The target is a protein of the phosphoglycerate mutase/fructose-2,6-bisphosphatase family from Actinomycetota. Its site spans a helical face, where hydrophobic side chains sit among charged ones, and a set of neighboring polar loops.

Target sequence: MNHNDGLIECDFGDWTGAALAELAVLPQWQEVQHSPSTFRFPNGESFMQMQARMVGALEVLRAAHPGAVVVCFSHADPIKAAMAHAMGTHLDLFQRIMISPGSVSAIGYVQGWPPAVLMVNSTSEPLSGLRAP

The binder is an antibody Fv that starts as: VH: QVQLVQSGAEVKKPGASVKVSCKGSGYNFTFFFIHWVRQAPGQRLEWIGEILPDVGYTKYNQKFKGRVTLTVDISASTAYMELSSLRSEDTAVYYCAREEGLYPRLIWGQGTLVTVSS VL: DVVMTQSPLSLPVTPGEPASISCRSSQSLLTANGRLPLNWYLQKPGQSPQLLIYGASRRASGVPDRFSGSGSGTDFTLKISRVEAEDVGVYYCMQALQYPFTFGQGTKVEIK

Predicted structure:
């Protein structure tokens, strides 16, 4: 298993480990919820930086392993950002994509073609168990 | 190989503008931030700003107060830095650099000398 | 702005001897997740900067093992265990924790 620093969780900086109730009263909370593309965590990353490094890491892996299936392990926010990028979804809307723990998402790359989103948030859960978050 | 090739040296008068180009090759140009950094003679390196070619996102060092504009031409795999209202203290070598990873790691172009003199 | 301070600013060395360069930041660069966005670059005479160390202690690809980085918080060190002629140039530390990203003054290493 190789470690790739482009795939790791967003660095939430000073907000790391804070309770949601504490965060929800901050003036910046509206920006995080509605305009993540303009937000940078104090002493952390911006969401734009996180998306760029995630997409860049996937591009490097694609170029290094032509014709292969590469399995990557990452976290919900970077995976959502990668899916949003592949679908052409604005980063401000990336939280609309659900990524559950232990789920599988897949992007197909064919030379000369745009990325194809093959699978988002695949689990073994039956359809009767689906709920709105 | 990742390679950044910059335009040639420029000589400008105070009050003019300069536009430096940075052509990227050996990678997918649109997916990686390009940073701009300058080094005046005898001074530290100064970060000017960054652009993500994919969406045109920019962030600027406030020191340059709207005198700098970063743009890209995706079809030419080229980034541009335009600095206006030039002063003698803007005499420096201007570098572009592509970022990668979390820290981030920078891979630099060869630099472009801009000389501002009366 | 995070101020980065290097010492010494000039470091004449005899080939084969060790060298040590200090970099201090005006605030801690250690994040709650253990990340240290502190990098070291070498600018050889007539060249652009090249990456030596990233994340305070990780050697970039192709960098000889005589180069090592250490430190955390506000204090960081670059060491060269035995200086060689090709190691001459100006060494810079850089922080990428906060905008604007900032550099130290540089340390000029030269053979005496």
């Amino acid at each position: 298993m190789n470690h790739n620093d482009g795939l790791i969780e967003c660095d939430f900086g000073d907000w790391t480990g804070a309770a949601l109730a504490e965060l929800a009263v901050l003036p910046q909370w509206q920006e995080v919820q509605h305009s993540p593309s303009t937000f940078r965590f104090p002493n952390g990353e911006s969401f734009m930086q996180m998306q760029a490094r995630m997409v860049g890491a996937l591009e490097v892996l694609r170029a290094a392993h032509p014709g292969a299936v590469v399995v990557c392990f990452s976290h919900a926010d970077p995976i959502k950002a990668a899916m949003a990028h592949a679908m052409g979804t604005h980063l401000d809307l990336f939280q609309r994509i659900m990524i559950s723990p232990g789920s599988v998402s897949a992007i197909g790359y064919v030379q000369g073609w745009p990325p194809a989103v093959l699978m988002v948030n695949s689990t073994s859960e039956p359809l009767s168990g689906l709920r709105a978050p | 190989q990742v390679q950044l090739v910059q335009s040639g040296a420029e000589v400008k008068k105070p009050g003019a503008s300069v536009k430096v180009s940075c052509k990227g090759s050996g990678y997918n140009f649109t997916f990686f931030f390009i940073h701009w950094v300058r080094q005046a003679p005898g001074q530290r390196l100064e970060w000017i700003g960054e652009i993500l070619p994919d969406v045109g996102y920019t962030k600027y060092n406030q020191k340059f107060k709207g005198r700098v504009t970063l743009t890209v031409d995706i079809s030419a795999s080229t980034a541009y830095m335009e600095l206006s209202s030039l002063r003698s203290e803007d005499t420096a070598v201007y570098y572009c650099a592509r970022e990668e990873g979390l820290y981030p790691r920078l891979i630099w172009g060869q630099g472009t000398l801009v000389t501002v003199s009366s | 702005d995070v101020v980065m301070t290097q010492s010494p600013l000039s470091l004449p060395v005899t080939p084969g001897e060790p060298a040590s360069i200090s970099c201090r930041s005006s605030q801690s660069l250690l994040t709650a997740n253990g990340r240290l966005p502190l990098n070291w670059y070498l600018q050889k005479p007539g060249q652009s900067p090249q990456l030596l160390i990233y994340g305070a202690s990780r050697r970039a690809s192709g960098v000889p093992d005589r180069f090592s980085g250490s430190g955390s918080g506000t204090d960081f060190t670059l060491k060269i265990s035995r200086v060689e002629a090709e190691d001459v140039g100006v060494y810079y530390c850089m922080q990428a924790l906060q905008y604007p990203f900032t550099f130290g003054q540089g340390t000029k290493v030269e053979i005496k």

Numbering runs sequentially along each chain. Antibody residues carry a VH or VL label, and unlabelled residues belong to the target. At the start, VH mostly covers the helical face around M48, A52 and E59, while VL meets the loops around D11 and N43. Each mutant is built on the current lead and compared with it. All structures and binding effects here are computed, and only experiments could confirm them.

Q: What does VH R105H do in CDR-H3?

A: It is predicted to diminish binding sharply. The arginine only grazes D5, yet with histidine the model cannot place the antibody reliably. Histidine is shorter and mostly neutral, so losing a positive charge near that aspartate may matter, though such a faint contact hardly explains the size of the drop.

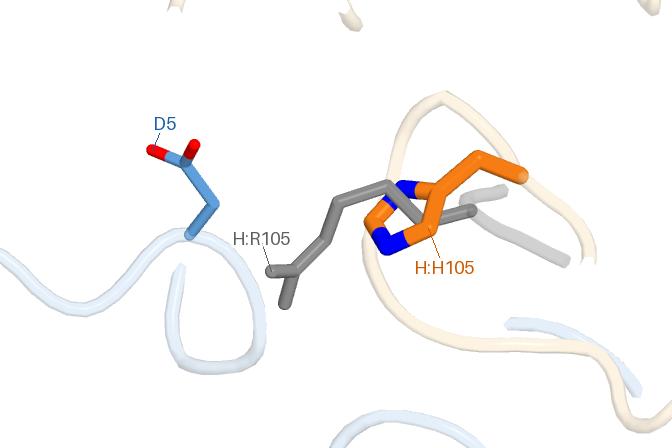
VH R105H beside target D5, with the old side chain in gray, the new one in orange and target residues in blue. Throughout, dashed lines are the polar contacts of just the one model drawn; a bond that most other predictions lack is treated as absent in the text.

Q: How do VH F32D and VH F33W fare together in CDR-H1?

A: Predicted affinity is far lower. In the current lead, VH F32 rests on G56 and E59, and VH F33 lies against M48, Q49 and A52. The mutant has no dependable binding mode. Aspartate could be repelled by E59 and tryptophan could crowd the helix, but their effects cannot be separated.

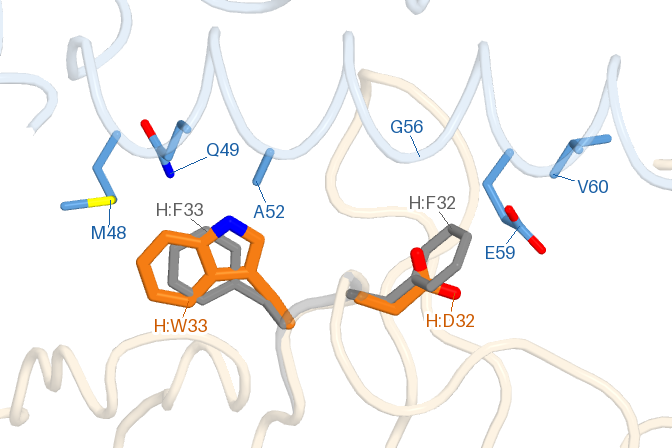
VH F32D and VH F33W, laid onto the earlier design's pose, near target M48, Q49, A52, G56 and E59.

Q: What about VH F31Y, in the same loop?

A: This swap is predicted to boost binding, and the mutant becomes the current lead. Tyrosine sits against V55, E59 and H85, just as phenylalanine does. Its hydroxyl may suit these partly polar surroundings, but no new contact accounts for the gain.

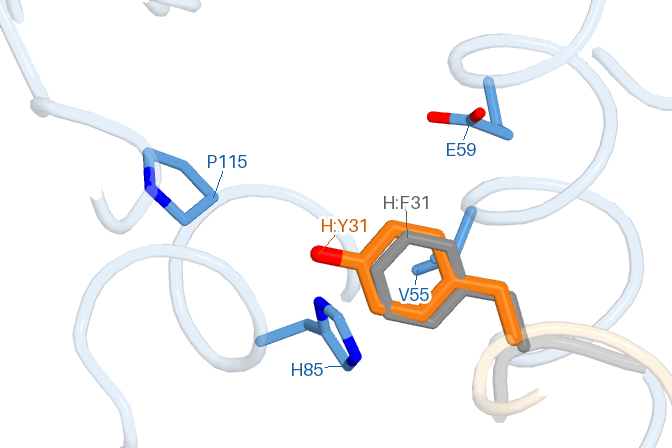
VH F31Y with target V55, E59, H85 and P115.

Q: What happens with VH G101L in CDR-H3 plus VL Y99R in CDR-L3?

A: The pair brings a large predicted loss. Beforehand, VH G101 brushes D5 and R53, while VL Y99 leans on R40 and hydrogen bonds to Q49. Afterward, the model finds no convincing complex. Leucine may not fit where glycine does, or the new arginine may be repelled by R40.

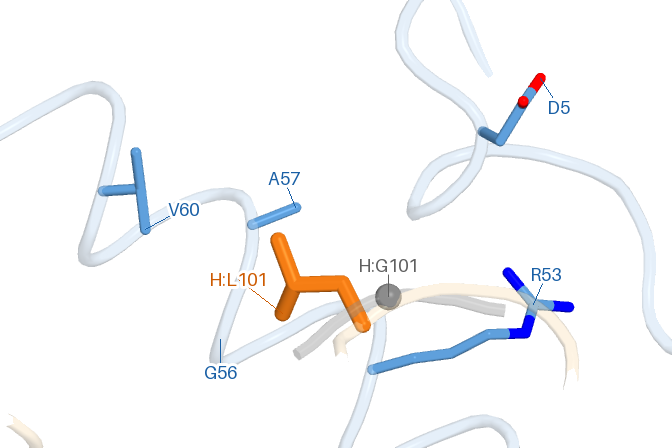
VH G101L among target D5, R53, G56, A57 and V60.

Q: How does VL T31V, in CDR-L1, compare?

A: It is less likely to bind, by the model. Threonine touches D11 and hydrogen bonds to it. Valine contacts G13 instead, and neighboring VL A32 loses its contact with T16. Because threonine and valine are nearly the same size, the missing hydroxyl is the likely cause.

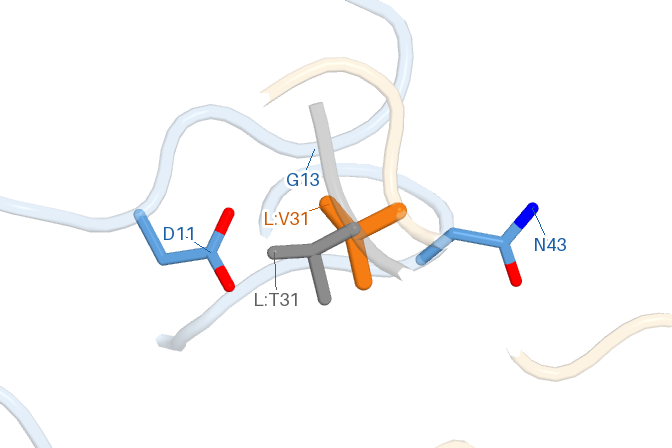
VL T31V with target D11, G13 and N43.

Q: What comes of pairing VH L102V in CDR-H3 with VL Y99A in CDR-L3?

A: Predicted affinity is lower. Valine keeps the leucine's contacts with D5, I8 and R53, but loses the one with E45 and a backbone hydrogen bond to D5. Alanine gives up the tyrosine's hold on R40 and Q49. Elsewhere, VH Y103 trades contact with D5 for a hydrogen bond to D11, VL R35 loses its salt bridge to D11, and VL Q98 loses its bond to N43. Neither swap can be blamed alone.

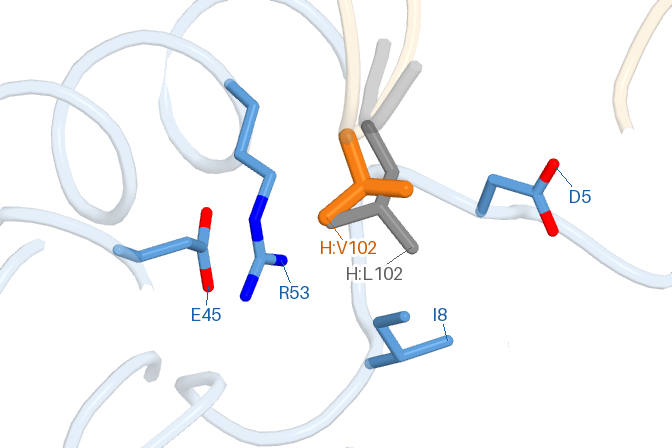
VH L102V with target D5, I8, E45 and R53.

Q: How about VH G101R together with VL T31N?

A: This mutant is much less likely to bind, by the model. In the current lead, the glycine lies lightly against D5 and R53, and the threonine bonds to D11. The mutant's placement is too uncertain to assign contacts. Arginine may crowd or repel R53, and asparagine may fit D11 poorly, so either could be responsible.

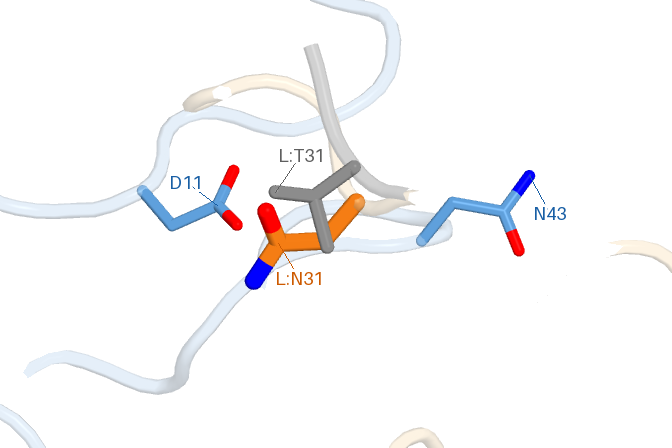
VL T31N, laid onto the earlier design's pose, near target D11 and N43.

Q: And the framework swap VL Y54K, combined with VL L97Y in CDR-L3?

A: This mutant is inferior by the score. VL Y54 skims D5, whereas lysine has no lasting contact. VL Y97 keeps the leucine's backbone bond to R40 and contact with N43, and adds contact with G44 and hydrogen bonds to D11 and the N43 backbone. Around it, VL R35 moves its salt bridge from D11 to D5, VH Y103 leaves D5 to bond with D11, and VL N33 bonds to the E9 backbone. These contacts do not readily explain the predicted loss, a reminder that extra hydrogen bonds need not help.

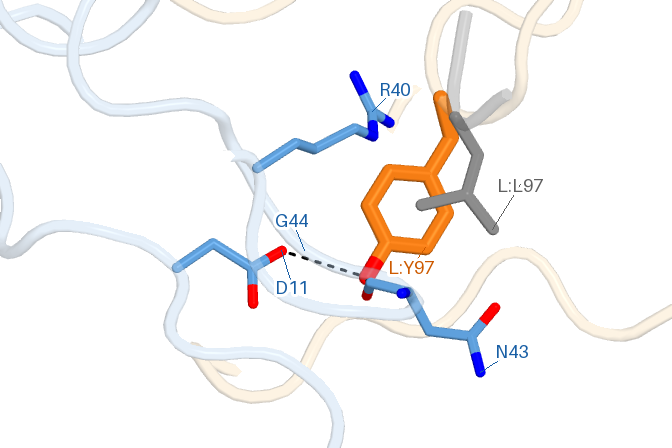
VL L97Y with target D11, R40, N43 and G44.

Q: What do VL N33S in CDR-L1 and VL F101L in CDR-L3 do together?

A: They bring a predicted gain, and both join the current lead. Asparagine merely rests against D11, whereas serine hydrogen bonds to it. Neither residue at VL 101 touches the target consistently. The new bond is a plausible explanation, but an indirect effect of the leucine cannot be excluded.

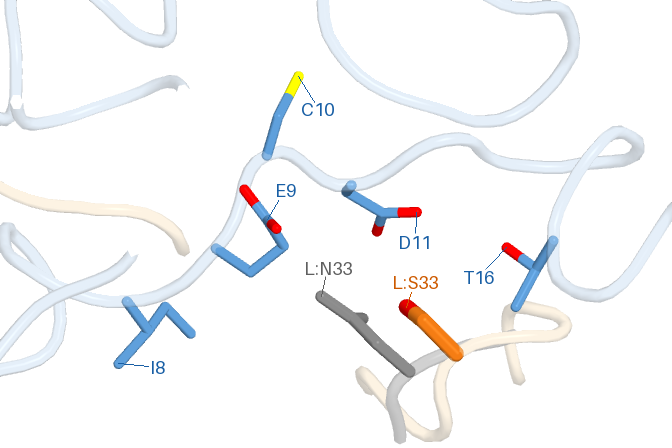
VL N33S with target I8, E9, C10, D11 and T16.

Q: Where does VL P37Y, in CDR-L1, rank?

A: Predicted affinity is higher, making this the current lead. Proline makes no stable contact, but tyrosine reaches D11 with a hydrogen bond. Nearby, VL T31 settles against D11, VL S33 bonds to T16, and VL R35 shifts its salt bridge from D11 to E45. This network seems to outweigh the lost contacts of VH L102 with E45 and VH Y103 with D5.

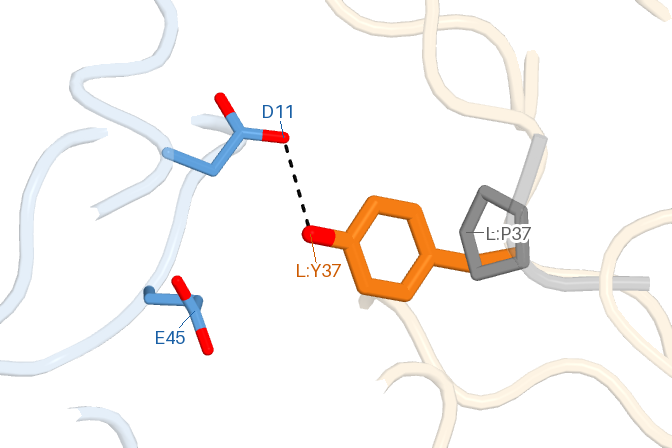
VL P37Y with target D11 and E45.

Q: What is the effect of VL A32S, in the same loop?

A: Predicted affinity is essentially unchanged, and alanine stays. It only skirts G13 and T16, and serine adds just a glancing contact with D14. A hydroxyl here apparently finds no useful partner.

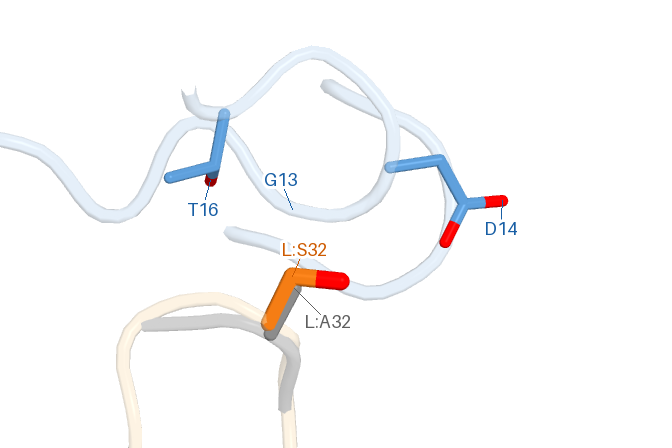
VL A32S with target G13, D14 and T16.

Q: How does VL Y37I fare?

A: It is predicted to diminish binding greatly. Isoleucine loses the tyrosine's bond to D11 and makes no lasting contact. VL S33 also lets go of T16, and VL R35 of I8 and the E9 backbone, although VH L102 regains E45. The tyrosine probably helps position the loop as well as bonding to D11.

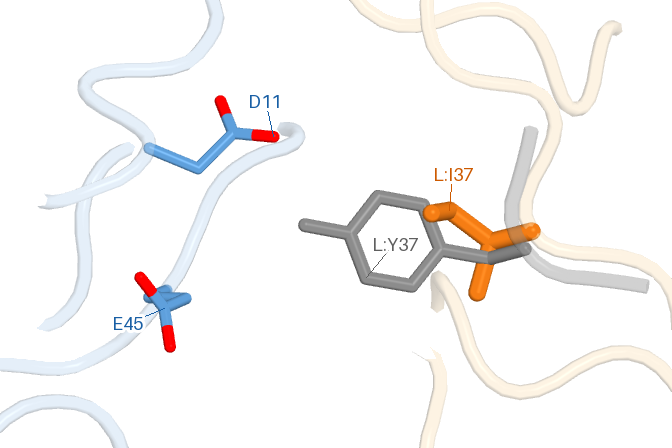
VL Y37I with target D11 and E45.

Q: What about VL Y99V in CDR-L3?

A: The mutant is about level by the score, so the current lead stands. Valine gives up the bond to Q49 and only grazes R40, while VL L97 loses its backbone bond to R40. Those bonds appear dispensable in this design.

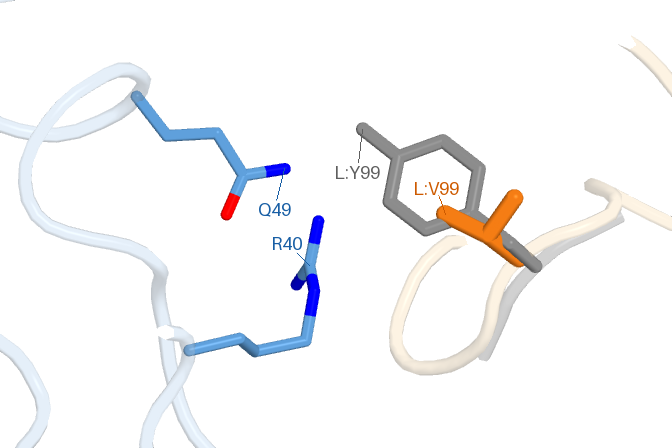
VL Y99V with target R40 and Q49.

Q: What happens with VL T31Y?

A: The result is a large predicted loss. Tyrosine touches D11, N43 and G44 and bonds to the N43 backbone, but lacks the threonine's bond to D11. VL S33 loses T16, and VL R35 gives up its E9 backbone bond and packing against D11, though it regains a salt bridge there. The bulky ring likely displaces the loop.

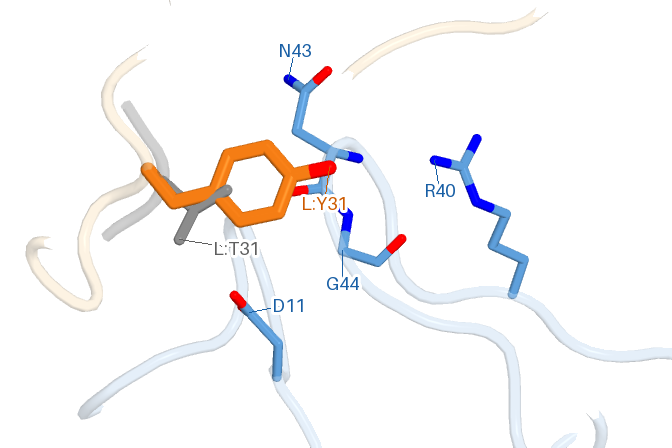
VL T31Y with target D11, R40, N43 and G44.

Q: How does VL R35N, in CDR-L1, compare?

A: It is about as likely to bind, by the model, and arginine is kept. Arginine lies against I8 and D11, bonds to the E9 backbone and forms a salt bridge with E45, but sits near positively charged R53. Asparagine simply bonds to D11, while VH L102 regains E45 and VH Y103 regains D5. These contacts and the relief from repulsion may offset what is lost.

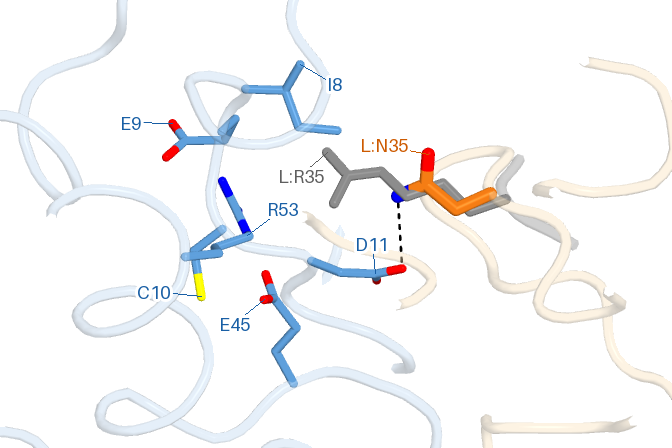
VL R35N with target I8, E9, D11, E45 and R53.

Q: What does VH L102D do in CDR-H3?

A: Predicted affinity is lower. Leucine nestles against D5, I8 and R53. Aspartate touches only D5, which shares its charge, and VH R105 loses its salt bridge to that residue. Repulsion and reduced packing probably both contribute.

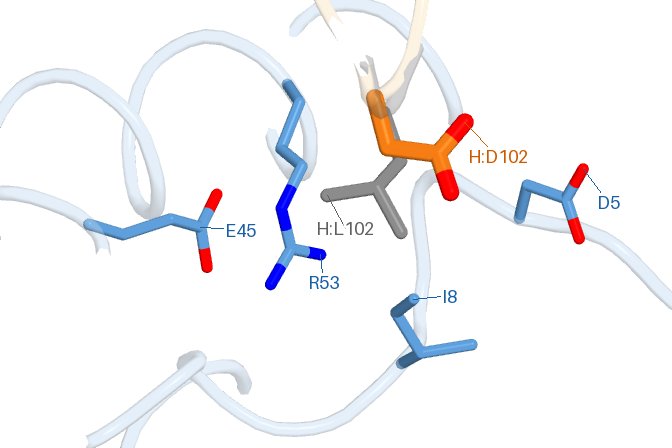
VH L102D with target D5, I8, E45 and R53.

The best design in the series carries VH F31Y, VL N33S, VL P37Y and VL F101L. Its predicted affinity is far higher than the start's, and its interface is modelled with confidence.

Final design: VH: QVQLVQSGAEVKKPGASVKVSCKGSGYNFTYFFIHWVRQAPGQRLEWIGEILPDVGYTKYNQKFKGRVTLTVDISASTAYMELSSLRSEDTAVYYCAREEGLYPRLIWGQGTLVTVSS VL: DVVMTQSPLSLPVTPGEPASISCRSSQSLLTASGRLYLNWYLQKPGQSPQLLIYGASRRASGVPDRFSGSGSGTDFTLKISRVEAEDVGVYYCMQALQYPLTFGQGTKVEIK

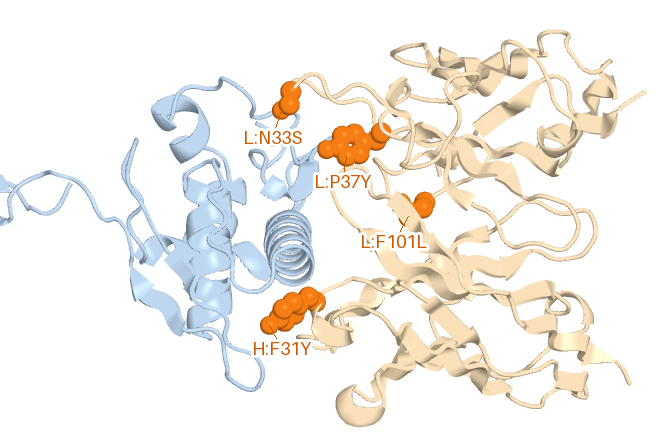
The final complex, with the target in pale blue, the binder in pale orange and side chains that differ from the start as orange spheres.

On the helical face, the predictions favor aromatic and hydrophobic side chains: tyrosine at VH 31, phenylalanines at VH 32 and VH 33 (changed only as a pair), and VH L52, VH V55 and VH Y57 (never varied) over M48. Near D5, they favor leucine at VH 102 and arginine at VH 105, and disfavor an added negative charge. Glycine looks safest at VH 101, though larger residues appear there only alongside other swaps.

In the target's loops, the predictions favor surrounding D11 with hydroxyls from VL T31, VL Y37 and probably VL S33. Reach seems to matter, with a short side chain at VL 31 and a long one at VL 37. They disfavor a nonpolar residue at either position, or a bulky ring at VL 31. There is more freedom at VL 32, VL 35 and VL 99, where serine, asparagine and valine, respectively, leave predicted binding about the same.